Scientist: What surface of the target, transcription elongation factor 1 homolog, does this minibinder cover?

Colleague: Mainly a helix bearing both acidic and hydrophobic side chains, plus a neighboring loop. All structures and binding effects here are computed, with no experimental measurements behind them.

Scientist: The target sequence is: MASSLLHPQIADLNYSKRKPPPKKKMTGDLDSQFTCPFCNHEKSCDVKMYRSRNTGIISCTVCLEEFQTPITYLSEPVDVYSDWIDACEAANQ

The starting binder, our first baseline, is: MSEDELIDELFEQFLKFAEEFAEQMPGVSEEEIEEAMEEAKENFLRGAREALGAGGPPAEVYNSVFMSNFTPFVRRLKRIRDERLRRKRRRRR

Here is the predicted structure of the unmutated complex.
Amino acid sequence: MASSLLHPQIADLNYSKRKPPPKKKMTGDLDSQFTCPFCNHEKSCDVKMYRSRNTGIISCTVCLEEFQTPITYLSEPVDVYSDWIDACEAANQ
Amino acid sequence: MSEDELIDELFEQFLKFAEEFAEQMPGVSEEEIEEAMEEAKENFLRGAREALGAGGPPAEVYNSVFMSNFTPFVRRLKRIRDERLRRKRRRRR
């Protein structure tokens, strides 16, 4: 399959051939986790919200890339990830 | 494999990132997520077809089309969440 060669980490891309899972509410599980934009490992990124210092830090447990961004009391972990994606897009210009 | 089948496989990989992000974004309805996904699908498929027609290797097509479509999707869902939060605050005033 030619599409299996889209990314340097082919083994990780095999997961992308799965059908999208049904929408489900996450309950009782670990904190929000995201797929890393650098190594494409699923649910490898952890977000830490240091609200007393207005700082969010996201890091990949596989490739160890990390990113720090300012947050407010209204910020969510997904906002830290969004800031990281914006920074990645800006760097690729 | 046909060009259309290749493009569909590339989009399935994009969907993994988009669905994971949407599951983590609070304050956006399922209908709003579906609309954002449909827009992202249209843009991704159009961009991938254009790049493949220009003779780009599939991996380069995916990487370029991914960044140009994932960031707007992320920003759209954030805008919807932020607008919903602003409406709730206005009603309290």

What does changing binder Ile33 to Leu, in helix 2, do?

Colleague: Computed binding is essentially unchanged, so the baseline stays. Neither side chain holds a steady target contact. The pose shifts, and binder Lys78 trades its salt bridge with target Asp83 for one with Asp79.

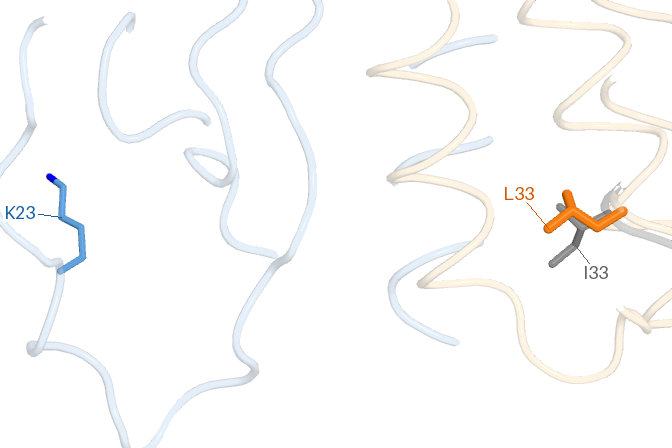
Ile33 to Leu near target Lys23, with the old side chain gray, the new one orange and target residues blue. In every panel, a dashed line is a polar contact in that particular model; only those that persist from model to model count as bonds in the text.

Scientist: And Lys16 to Glu, in binder helix 1?

Colleague: Predicted affinity decreases. The lysine forms a salt bridge with target Glu42, while the candidate has no reliable pose. Putting two negative charges together is a plausible cause.

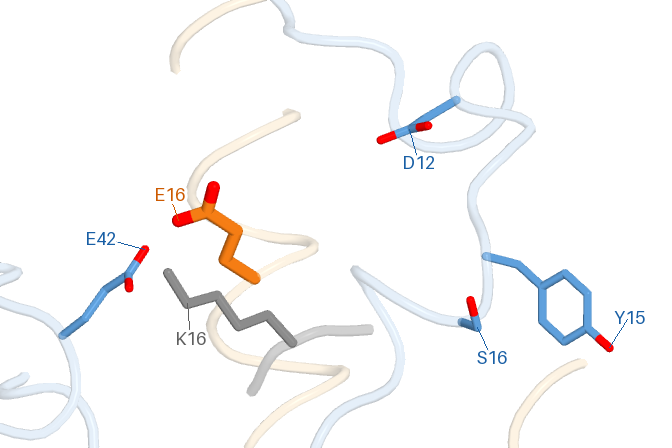
Lys16 to Glu, with target Asp12, Tyr15 and Glu42.

Scientist: What about binder Leu6 to Phe with Arg81 to Gln?

Colleague: That candidate ranks far worse and cannot be placed with confidence. Binder Leu6, in helix 1, has no stable contact, but Arg81, in helix 3, pairs with target Asp79. Losing that charge may matter, though the two effects are not separated.

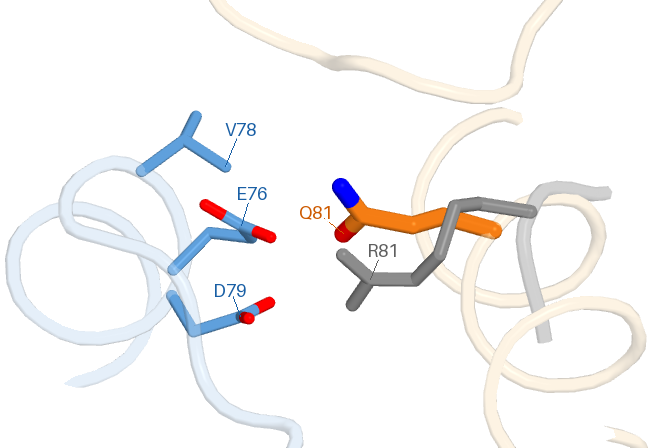
Arg81 to Gln, laid onto the earlier pose, with target Glu76, Val78 and Asp79.

Scientist: Glu9 to Met with Glu19 to Trp, both in binder helix 1?

Colleague: Computed binding goes down, and the pose becomes uncertain. The first glutamate only grazes target Ser3 and the second has no lasting partner, so the contacts offer no explanation.

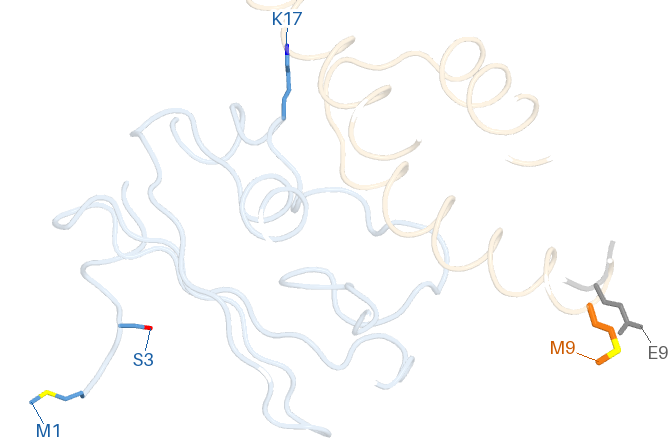
Glu9 to Met, with target Met1, Ser3 and Lys17.

Scientist: How does Gln24 to Thr fare, further along that helix?

Colleague: It is predicted to bind more weakly. The glutamine rests against target Phe34 and Val78, spanning loop and helix. Shorter, branched threonine may not reach both, but there is no dependable pose to check.

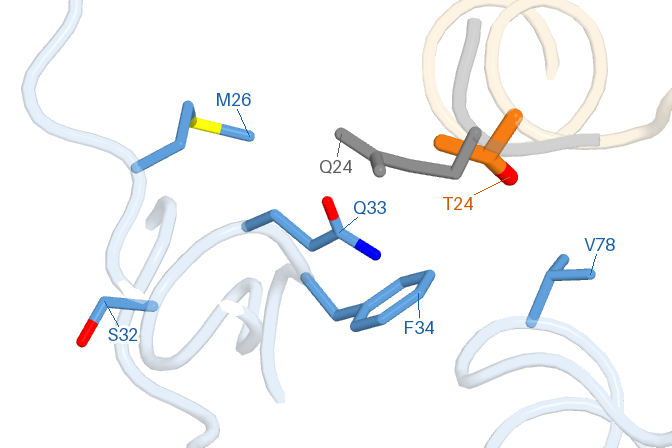
Gln24 to Thr, with target Gln33, Phe34 and Val78.

Scientist: Binder Ile33 to Phe together with Ala59 to Lys?

Colleague: The pair ranks worse, with no convincing placement. Binder Ile33 lacks a steady contact and Ala59, in helix 3, just brushes target Leu6. Both replacements add bulk, but the cause is unclear.

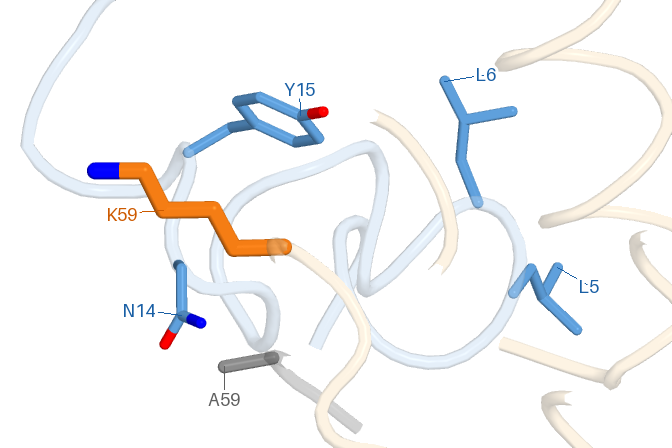
Ala59 to Lys, with target Leu5, Leu6 and Tyr15.

Scientist: What happens with Lys78 to Arg, in binder helix 3?

Colleague: Predicted affinity increases, making this the baseline. The lysine bridges only to target Asp83. In a shifted pose, arginine bridges to both Asp79 and Asp83 and lies against Ser82. Its broad guanidinium group probably suits two neighboring acids better than lysine's single amine.

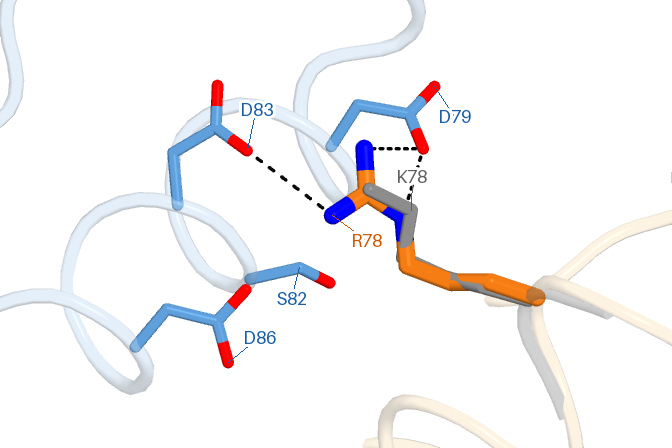
Lys78 to Arg, with target Asp79, Ser82 and Asp83.

Scientist: And binder Lys16 to Ile with Leu85 to Arg?

Colleague: Computed binding goes up, and both mutations carry forward. The pose moves, and isoleucine still touches target Glu42, without the salt bridge. In helix 3, where leucine has no steady partner, arginine pairs with target Glu76 and hydrogen-bonds to the backbone of Leu74. Those bonds could explain the gain, but neither mutation is isolated.

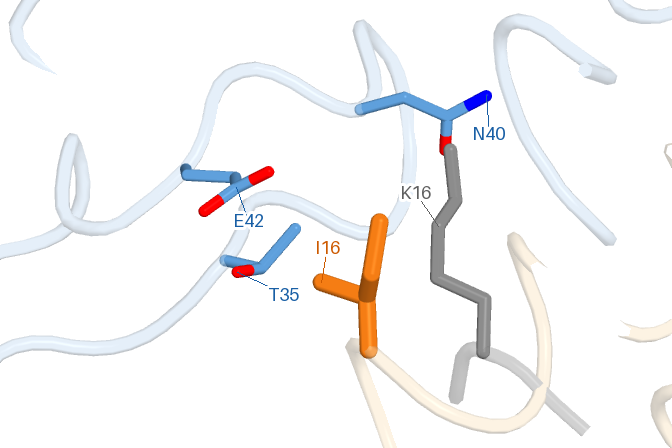
Lys16 to Ile, with target Thr35, Asn40 and Glu42.

Scientist: Phe17 to Asn, in binder helix 1?

Colleague: This is predicted to destabilize the complex. The ring covers target Thr35, Cys36, Pro37 and Asn40. Asparagine reaches only Thr35, and binder Glu20 loses its packing there. A new hydrogen bond to Thr35 apparently cannot replace that broad coverage.

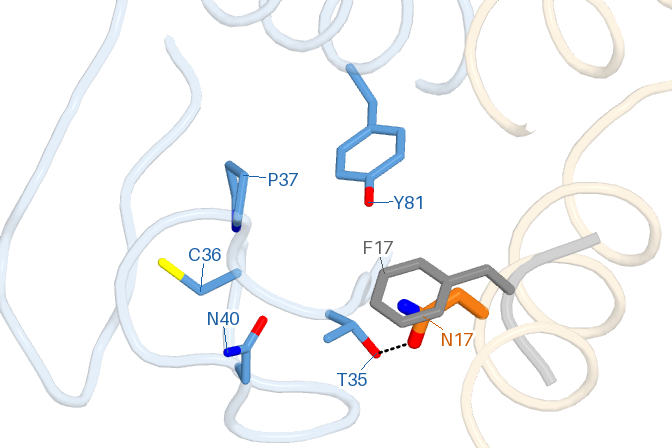
Phe17 to Asn, with target Thr35, Cys36, Pro37 and Asn40.

Scientist: One turn along, what about Phe21 to His?

Colleague: Predicted affinity decreases. Phenylalanine sits against target Val78 and Tyr81. Histidine keeps Val78 and hydrogen-bonds to target Ser82 but loses Tyr81, while binder Arg78 stops packing against Ser82. This patch seems to prefer a nonpolar ring.

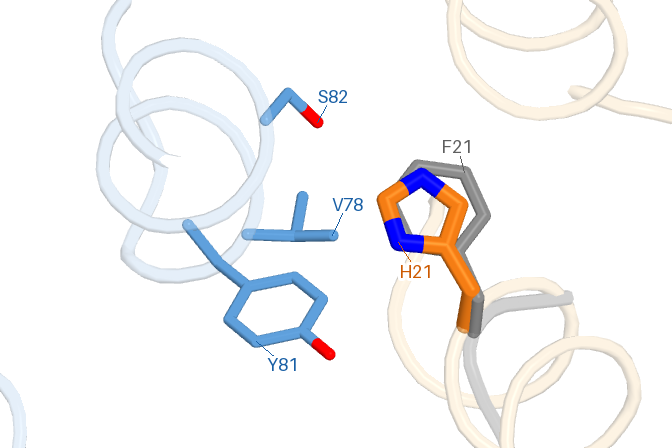
Phe21 to His, the old binder laid onto the new pose, with target Val78, Tyr81 and Ser82.

Scientist: Thr71 to Tyr, in binder helix 3?

Colleague: It ranks worse. Both side chains touch target Glu89, so the ring finds no new partner, and binder Arg75 loses its salt bridge with target Asp86. The extra bulk may disturb that neighboring pair.

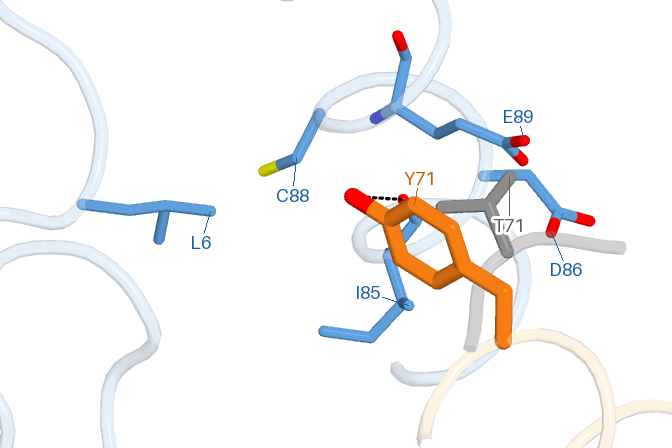
Thr71 to Tyr, with target Ile85, Asp86 and Glu89.

Scientist: Suppose binder Leu6 goes to Tyr and Arg85 to Tyr?

Colleague: Computed binding goes down. Position 6 loses a faint contact with target Leu13. Position 85 gives up its bonds to target Glu76 and the Leu74 backbone, and only skims Glu76. That looks like the larger loss, though the mutations come together.

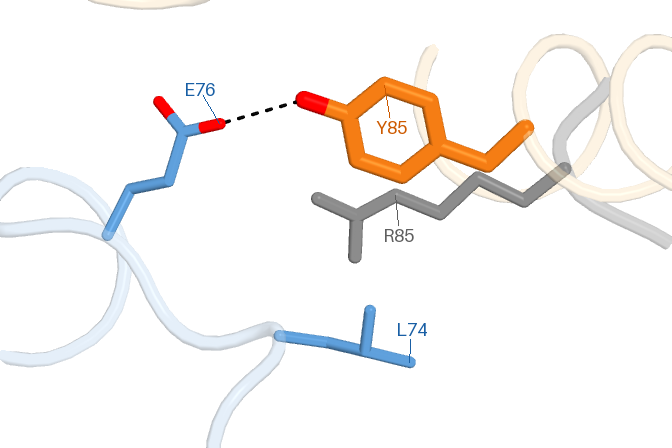
Arg85 to Tyr, with target Leu74 and Glu76.

Scientist: What does Met67 to Phe do, in binder helix 3?

Colleague: It is predicted to stabilize the complex and becomes the baseline. Methionine touches target Leu6 and Glu89. Phenylalanine leaves Leu6 but fits against Pro37, Cys88, Glu89 and Asn92. A flat, rigid ring probably fills the space between the target's loop and helix more fully.

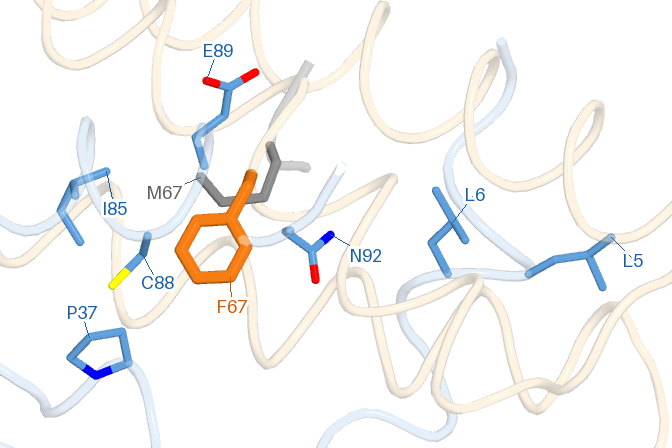
Met67 to Phe, with target Leu6, Pro37, Cys88, Glu89 and Asn92.

Scientist: And binder Phe67 to Met with Ser68 to Arg?

Colleague: The candidate is predicted to bind more weakly. The pose shifts, and methionine keeps target Cys88 and Glu89 but loses Pro37 and Asn92. Neither residue at position 68 engages the target steadily. This fits the preference for the ring, although the arginine may contribute.

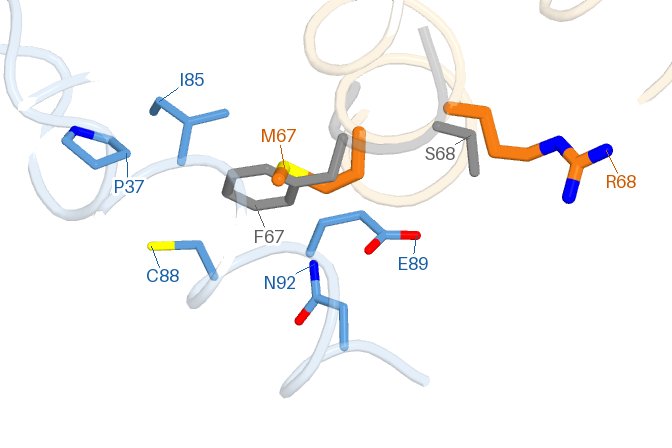
Phe67 to Met and Ser68 to Arg, with target Pro37, Cys88, Glu89 and Asn92.

Scientist: Phe70 to Trp, in the same binder helix?

Colleague: Predicted affinity decreases sharply. Both rings meet target Tyr81 and Ile85, but the pose changes. Binder Gln13 and Phe17 come off target Asn40, and binder Thr71 comes off target Glu89. The larger indole may wedge the surfaces apart.

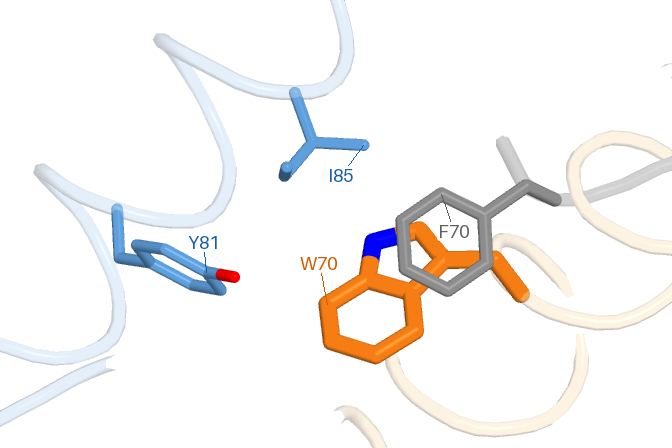
Phe70 to Trp, with target Tyr81 and Ile85.

Scientist: What about binder Arg81 to Ile?

Colleague: Computed binding goes down steeply. The salt bridge to target Asp79 disappears, isoleucine finds no steady contact, and the binder shifts. Together with the earlier candidate carrying glutamine here, this suggests a need for a long, positive side chain.

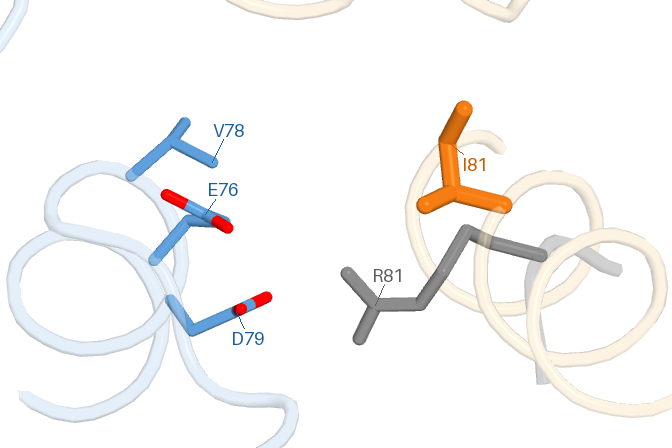
Arg81 to Ile, with target Glu76, Val78 and Asp79.

Scientist: Asn69 to His with Val74 to Phe, both in binder helix 3?

Colleague: It ranks far worse. Position 69 has no stable contact either way. Valine touches target Ser82, and phenylalanine adds Tyr81 and Ile85. Binder Phe21 and Arg78 gain contacts with Ser82, but binder Phe70 loses target Tyr81 and binder Gln13 loses target Asn40. The new ring may crowd out Phe70, though the histidine cannot be excluded.

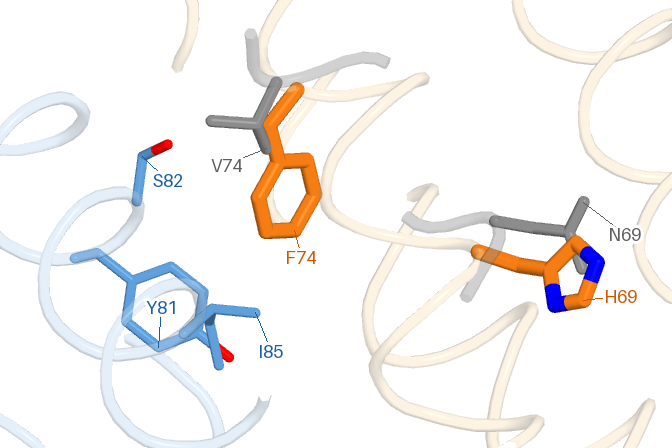
Val74 to Phe and Asn69 to His, with target Tyr81, Ser82 and Ile85.

Scientist: Which design comes out best overall?

Colleague: The one combining Lys16 to Ile, Met67 to Phe, Lys78 to Arg and Leu85 to Arg. It ranks far better than the start, with a confidently predicted interface.

Its sequence is: MSEDELIDELFEQFLIFAEEFAEQMPGVSEEEIEEAMEEAKENFLRGAREALGAGGPPAEVYNSVFFSNFTPFVRRLRRIRDERRRRKRRRRR

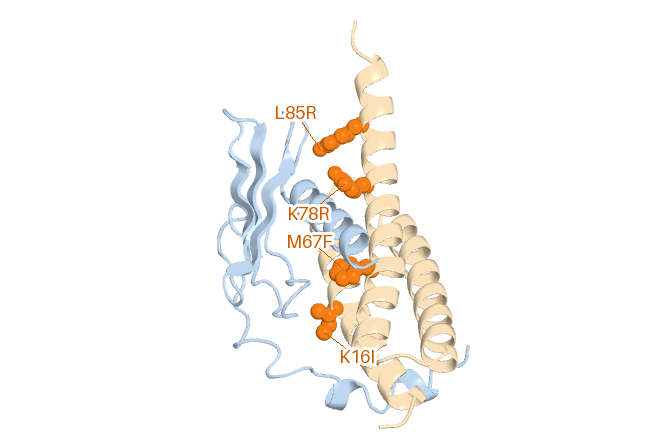
The final complex, with the target pale blue, the binder pale orange and side chains differing from the start as orange spheres.

Scientist: So what does this target want from a binder?

Colleague: The predictions favor a well-fitted aromatic patch beside a row of positive charges. Phenylalanine suits binder position 17 on the loop around target Pro37, position 21 on target Val78 and Tyr81, position 67 between target Pro37 and Cys88, and position 70 on target Tyr81 and Ile85. Binder Glu20 hydrogen-bonds to target Thr35, and binder Gln24 spans target Phe34 and Val78. Arginines at binder positions 75, 78, 81 and 85 meet the target's acidic stripe of Asp86, Asp83, Asp79 and Glu76.

The predictions argue against an acid facing target Glu42, polar replacements at binder positions 17 and 21, threonine at 24, and removing the charge at 81 or probably 85. They also disfavor extra bulk at binder positions 70, 71 and probably 74, where larger side chains keep their own contacts while their neighbors lose some.